Scientist: The target is a class I SAM-dependent methyltransferase from a Candidatus Woesearchaeota archaeon: MTEIKSDSSEYWNNVYSQFHENTPIRDSVWNEEPTYFFVRLIPFLKHNGNKTIMDAGCGDGRNLRPFIESGFDVIGLDMSQYALGICKKLFANRENLKLINSQLESIPLPPKSVDVLICDHALTHIKDVNRVLDNFHVLLKDGGNALIEFTSHFDSTFGQGNKLSPNEFNQKGVYLRYDTPDDIYKMLHKFEILCFTSEHSTDPPHGPGYIRKERHAHHSYFVVARKRKPSTNK

The starting nanobody, numbered sequentially along its chain, is: QVQLVESGGGLVQPGGRLRLSCAASGFTGNIPFMQWYRQSPGTERELVAAIFLFSGTTDYGDSVKGRFTISRDNAKTTVYLEMNSLKPEDTATYYCSAFSGRRDYWGRGTQVTVSS

The predicted pose of the binder on its target:
Amino acid sequence: MTEIKSDSSEYWNNVYSQFHENTPIRDSVWNEEPTYFFVRLIPFLKHNGNKTIMDAGCGDGRNLRPFIESGFDVIGLDMSQYALGICKKLFANRENLKLINSQLESIPLPPKSVDVLICDHALTHIKDVNRVLDNFHVLLKDGGNALIEFTSHFDSTFGQGNKLSPNEFNQKGVYLRYDTPDDIYKMLHKFEILCFTSEHSTDPPHGPGYIRKERHAHHSYFVVARKRKPSTNK
Amino acid sequence: QVQLVESGGGLVQPGGRLRLSCAASGFTGNIPFMQWYRQSPGTERELVAAIFLFSGTTDYGDSVKGRFTISRDNAKTTVYLEMNSLKPEDTATYYCSAFSGRRDYWGRGTQVTVSS
Repeated sequence: MTEIKSDSSEYWNNVYSQFHENTPIRDSVWNEEPTYFFVRLIPFLKHNGNKTIMDAGCGDGRNLRPFIESGFDVIGLDMSQYALGICKKLFANRENLKLINSQLESIPLPPKSVDVLICDHALTHIKDVNRVLDNFHVLLKDGGNALIEFTSHFDSTFGQGNKLSPNEFNQKGVYLRYDTPDDIYKMLHKFEILCFTSEHSTDPPHGPGYIRKERHAHHSYFVVARKRKPSTNK
Repeated sequence: QVQLVESGGGLVQPGGRLRLSCAASGFTGNIPFMQWYRQSPGTERELVAAIFLFSGTTDYGDSVKGRFTISRDNAKTTVYLEMNSLKPEDTATYYCSAFSGRRDYWGRGTQVTVSS
């Protein structure tokens, strides 16, 4: 029986090491700019007094730079020590970056530690996504915002590999989940949803590491979810 | 074909009022949020106000809080900026911005001049 490994740090270490040891140092193995949806929200986040932001599943730092440069106190969290090593090299002179090697299921920070939490292309690999989202809710300060990508059931990779359930697959030993809007609303029941949108993109061929030999289409939902403030009514 | 068209600018005395409109057309996808920016000559653009079209949640720059109100009419895909208690410091070109489909769209701007 082929089991999906719940700890994929070795897998992702191999992905990042294969890429970065075989190519010049770059911003990310994904060969992409920071996710524009998150960048475009920076003015909103700054005007709401947000100071501390976590990139949960930050990888080799694709989304870290715009937040570091905008003056946030940034926490990059990833299960891959190799990816975090790349982040350390890329941002060595930045005093406003802290890196944590951890799984999303067990983040070693106290409750109400962050103003903003972003999570991009990481939840698709998490079987116990409700535990992770509960952790996100606990970690956010009251009124804090989670900016989350969910891989859509319209993504071009949907249905590939061995089917585990209608929306869960094993693709060459890697767990993937694909969520519908109904799934997302249920998973985010503790949050107030401020924004729910979708985004189409096409990635060029990329590798080594996480190899895609042809252009491929991605479809994601992006959500801005707020942790409600306690009522002050007496 | 995608367009953002601002209107409602003009000359007004200090303490006066204006209402700006930004009409969006030609968009094929959802517009998750829209923003108003302003820019005076020799300065960078600054965020004035923002609204999430899904929830109606708003945000404002510190210099305009309590004086300006952003609102929406989703049926017309239009946002408004109600500007009250106008000051000479509010003199600027006001730009509407919309995010859709991984792109940021800008209008051509409308001039607001506050002068005694």

Colleague: All structures and binding effects here are computed rather than measured.

Scientist: Would F99Y, in the binder's CDR3, be expected to raise or lower binding?

Colleague: Raise it, most likely. Phe99 packs against the target's Tyr36, Phe37 and Arg40. Tyrosine keeps that packing and adds hydrogen bonds to the target's Glu199 and Phe37 backbone, so its hydroxyl probably explains the gain. This becomes the running best.

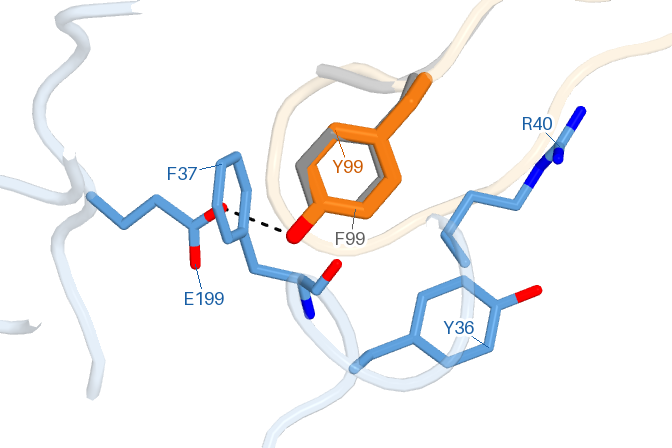
F99Y beside target Tyr36, Phe37, Arg40 and Glu199, with the old side chain gray, the new one orange and target residues blue. The close-ups each come from a single predicted structure, whose polar contacts are dashed; the text goes by what most predictions agree on, which may be fewer bonds.

Scientist: Is G29S, in CDR1, predicted to bind worse?

Colleague: No, about equally. Neither glycine nor serine makes steady contact with the target here, so Gly29 stays.

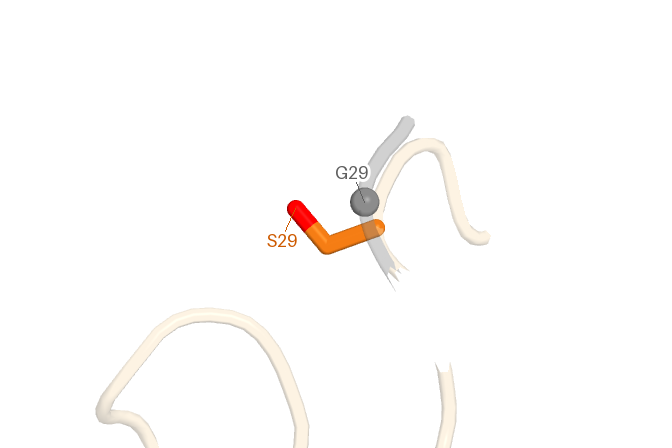
G29S, with no target residue close enough to draw.

Scientist: Is the CDR3 variant D104E a stronger predicted binder than the running best?

Colleague: No, equivalent. Both acids pack against the target's Tyr36 and Arg40 and form a salt bridge with that arginine, though the binder's Ser97 loses its hydrogen bond to it. Charge seems to matter more than length. Asp104 stays.

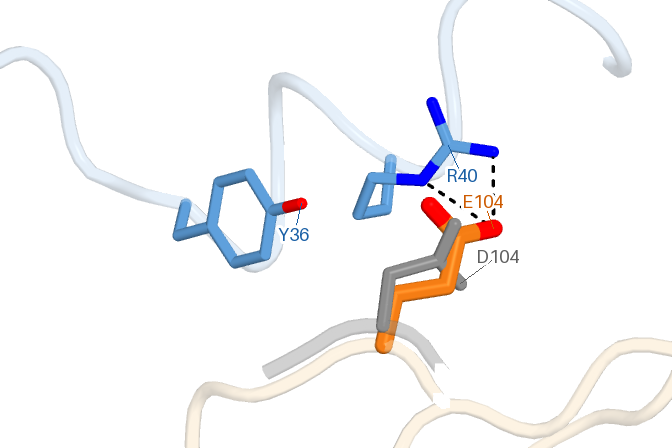
D104E with target Tyr36 and Arg40.

Scientist: Should S55M in CDR2, with S97W and Y99K in CDR3, raise or lower binding?

Colleague: Lower it sharply, by prediction, so all are dropped. The old side chains hydrogen-bond to the target: Ser55 to the Leu194 backbone, Ser97 to Arg40, and Tyr99 to Phe37 and Glu199. The variant cannot be placed reliably, so its contacts are unknown. Extra bulk or a positive charge near Arg40 could be responsible.

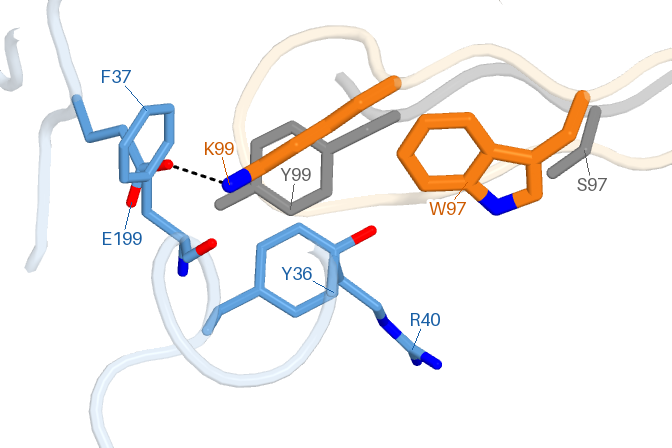
Y99K and S97W with target Tyr36, Phe37, Arg40 and Glu199.

Scientist: Is D59S, in CDR2, expected to bind worse?

Colleague: No, better, and it becomes the running best. Like aspartate, serine touches the target's Phe44 and hydrogen-bonds to its Asn48. Meanwhile, the binder loses backbone hydrogen bonds from Tyr60 and Gly61 to target His47, and the bond from Ser97 to Arg40. The contacts don't explain the gain, though a neutral group may be easier to bury beside Phe44.

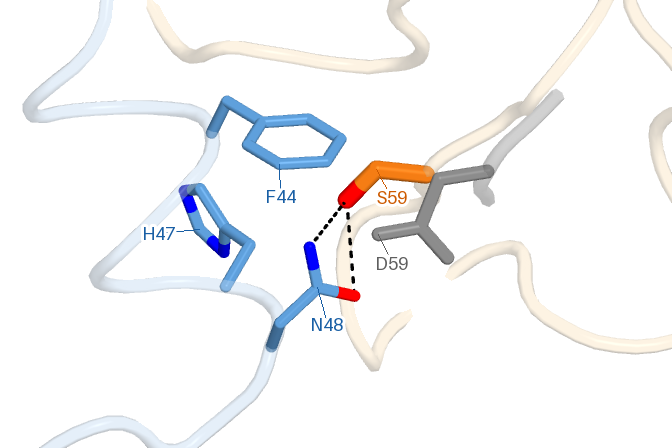
D59S with target Phe44, His47 and Asn48.

Scientist: Does combining P32N in CDR1 with Y99F and D104E give a stronger predicted binder?

Colleague: No, a much weaker one, which is discarded. Asn32 touches the target's Cys195 instead of Phe37 and Thr197, Phe99 lacks tyrosine's hydrogen bonds, and Glu104 keeps the salt bridge but leaves target Tyr36. The binder's Gln35 and Tyr37 also stop bonding to Arg40. The earlier rounds cast suspicion on Y99F, but its share is uncertain.

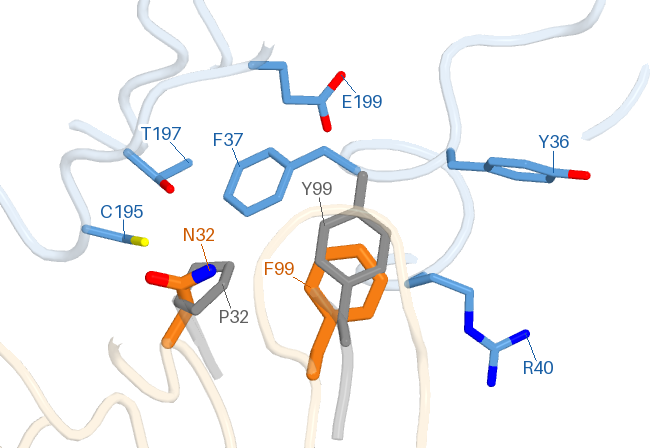
Y99F and P32N with target Tyr36, Phe37, Arg40, Cys195, Thr197 and Glu199.

Scientist: Which way would F54W and S55N in CDR2, plus R102N in CDR3, move binding?

Colleague: Down, most likely, so the running best stands. Trp54 covers the same target strand as phenylalanine, Ile193 to Phe196. Asn55 loses serine's hydrogen bond to the Leu194 backbone, and Asn102 only grazes target Tyr36 and Glu199, whereas arginine rests on Ser201. The binder's Tyr99 also loses its bond to the Phe37 backbone. Those missing bonds may account for the decline.

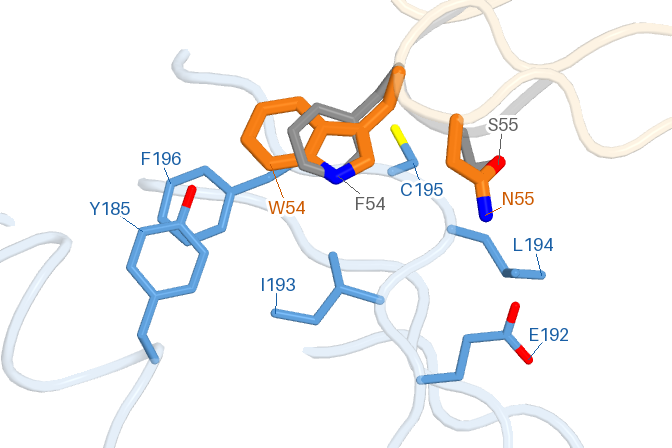
F54W and S55N with target Ile193, Leu194, Cys195 and Phe196.

Scientist: Take P32A, F52L in CDR2, and R102P together. Is that variant predicted to bind worse?

Colleague: No, better, and all are carried forward. Ala32 keeps the target's Thr197 but leaves Phe37. Leu52 keeps Phe44 and Leu194 but gives up Leu41, Cys195 and Val224, while Pro102 hardly reaches the target. The binder's Gln35 and Ser59 gain hydrogen bonds to the target backbone at Arg40 and Phe44, respectively. Smaller side chains may let it settle against that helix, though no single mutation can be credited.

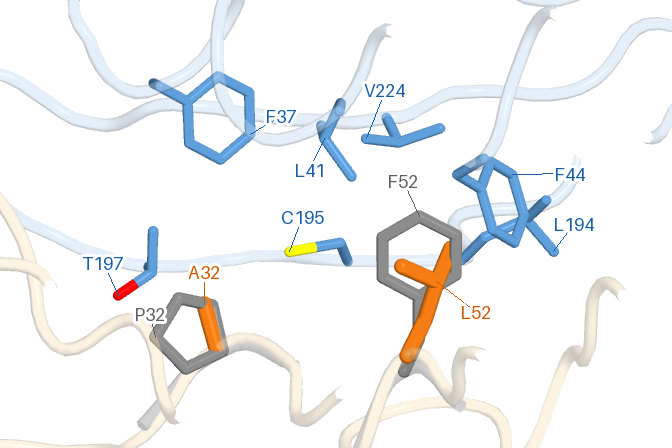
F52L and P32A with target Phe37, Leu41, Phe44, Leu194, Cys195, Thr197 and Val224.

Scientist: Do L52F, S59D and P102R together make a stronger predicted binder?

Colleague: No, weaker, so they are set aside. Phe52 regains its broader packing, and Arg102 reaches the target's Glu199 and Ser201. However, the bonds from binder positions 35 and 59 to the helix backbone disappear. Those may be worth more than the added contact.

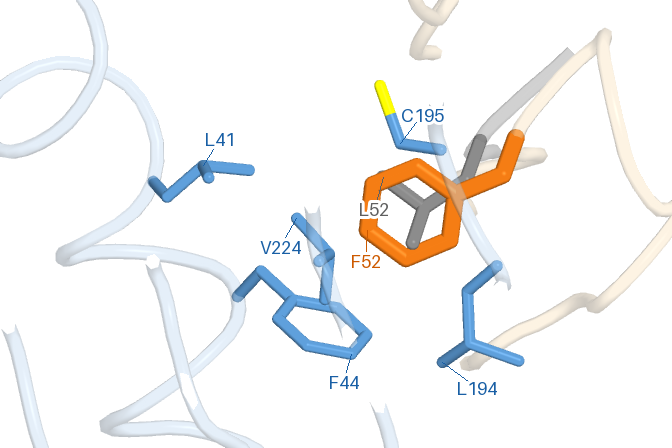
L52F with target Leu41, Phe44, Leu194, Cys195 and Val224.

Scientist: Would L52Y, T57I and S59R, all in CDR2, be expected to raise or lower binding?

Colleague: Lower it, most likely, leaving the running best in place. Tyr52 packs broadly, as phenylalanine does, and Ile57 touches the target's Leu194 instead of Phe44. Arg59 still bonds to Asn48, but loses the Phe44 backbone and sits near the target's Arg226, where like charges may repel. Binder Gln35 and Ser55 also lose bonds to the target backbone.

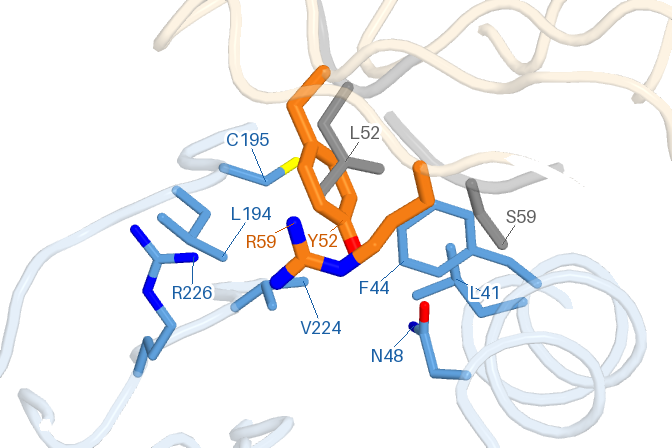
L52Y and S59R with target Leu41, Phe44, Asn48, Leu194, Val224 and Arg226.

Scientist: Is a variant with F54A, Y99W and P102K modelled to bind worse?

Colleague: Yes, far worse, and it is not kept. Ala54 gives up nearly all the packing on the target's Ile193 to Cys195, and neighboring Ser55 loses its backbone pairing with Leu194. Trp99 still bonds to target Glu199 but not to the Phe37 backbone. Lys102 reaches Glu199 and Ser201, apparently without making up for these losses.

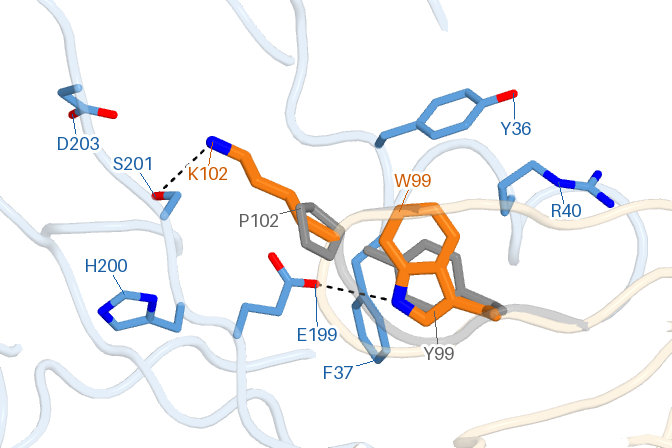
Y99W and P102K with target Tyr36, Phe37, Arg40, Glu199 and Ser201.

Scientist: Is Y99Q alone a stronger predicted binder than the running best?

Colleague: No, much weaker, so Tyr99 stays. Glutamine merely brushes the target's Tyr36, Arg40 and Glu199, losing tyrosine's packing and hydrogen bonds. The binder's Tyr37 also lets go of Arg40. Polarity without the ring seems insufficient.

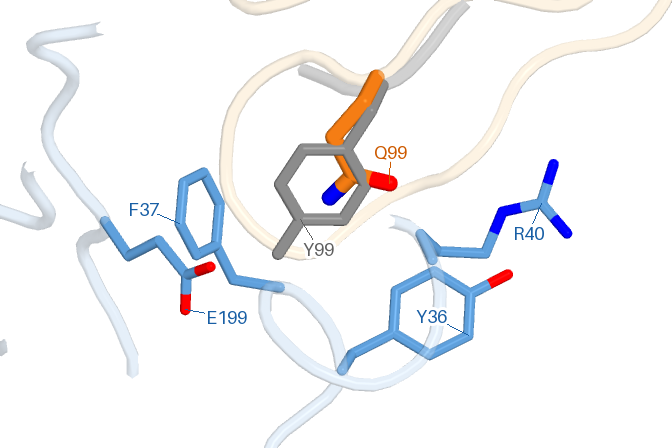
Y99Q with target Tyr36, Phe37, Arg40 and Glu199.

Scientist: And should Y99M raise or lower binding?

Colleague: Lower it, most likely, though less than glutamine. Methionine preserves the packing on the target's Tyr36, Phe37 and Arg40 but loses the hydrogen bonds. That suggests this site rewards both packing and a polar tip. Tyr99 stays.

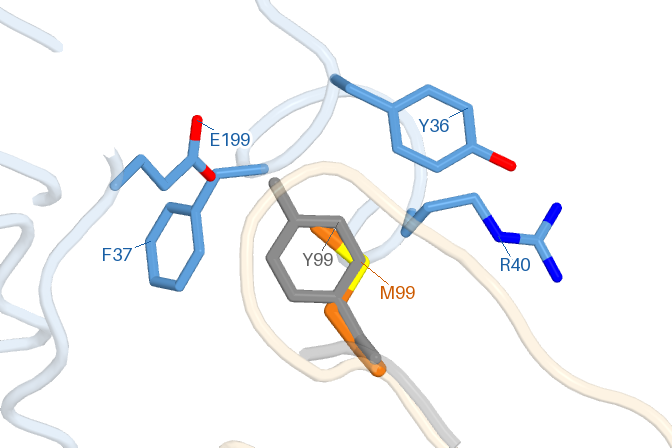
Y99M with target Tyr36, Phe37, Arg40 and Glu199.

Scientist: With F33I in CDR1, A50W in CDR2 and G101R in CDR3, is binding expected to be worse?

Colleague: Yes, far worse, so none is kept. Ile33 loses most of phenylalanine's packing on the target's Phe37, Arg40 and Leu41. Trp50 extends beyond Phe44 to Leu41 and Pro43, and Arg101 bonds to the target's Ser198 backbone, which glycine scarcely touches. Yet binder Gln35 and Ser59 lose their bonds to the helix backbone, and Leu47 leaves Pro43. Tryptophan may wedge the surfaces apart, but its effect isn't isolated.

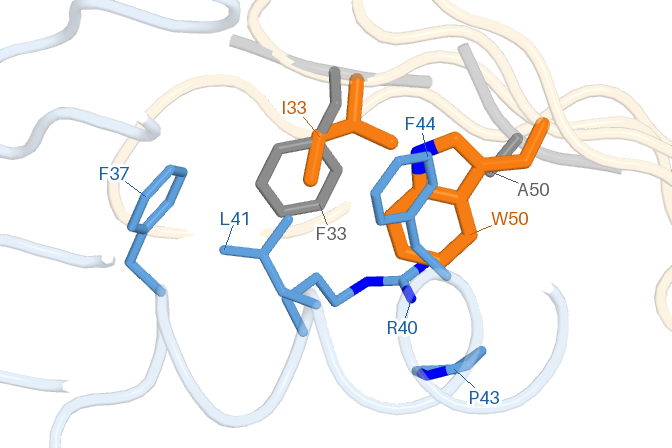
A50W and F33I with target Phe37, Arg40, Leu41, Pro43 and Phe44.

Scientist: Which design comes out best overall?

Colleague: The one carrying P32A, F52L, D59S, F99Y and R102P. It has a confidently modelled interface and is predicted to bind far better than the start: QVQLVESGGGLVQPGGRLRLSCAASGFTGNIAFMQWYRQSPGTERELVAAILLFSGTTSYGDSVKGRFTISRDNAKTTVYLEMNSLKPEDTATYYCSAYSGPRDYWGRGTQVTVSS

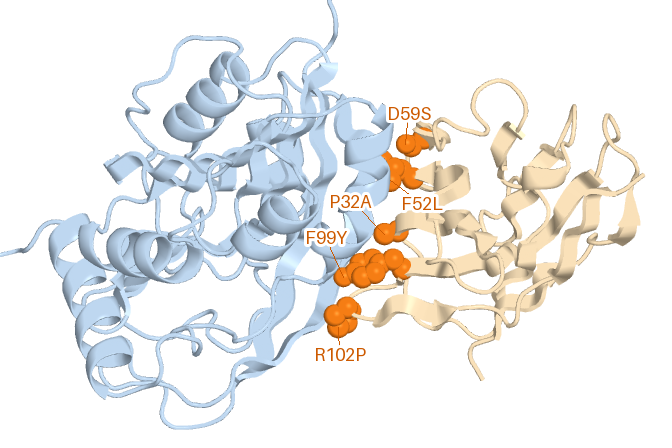
The final complex, with the target pale blue, the binder pale orange and the changed side chains as orange spheres.

Scientist: So what does this target want from a binder?

Colleague: The predictions most clearly favor tyrosine at binder position 99, with its ring against target Tyr36, Phe37 and Arg40 and its hydroxyl available for hydrogen bonds. Arg40 is further held by the binder's Gln35, Tyr37, Ser97 and an acid at 104. Small, neutral Ser59 is preferred beside target Phe44.

On the less certain evidence of combined mutations, they favor aromatic Phe33 on the helix, Phe54 and Ser55 along the Leu194 strand, and compact residues at 32, 50, 52 and 102. They disfavor replacing Tyr99, putting a charge at 59, or adding bulk that gains contact at the expense of hydrogen bonds to the target's backbone.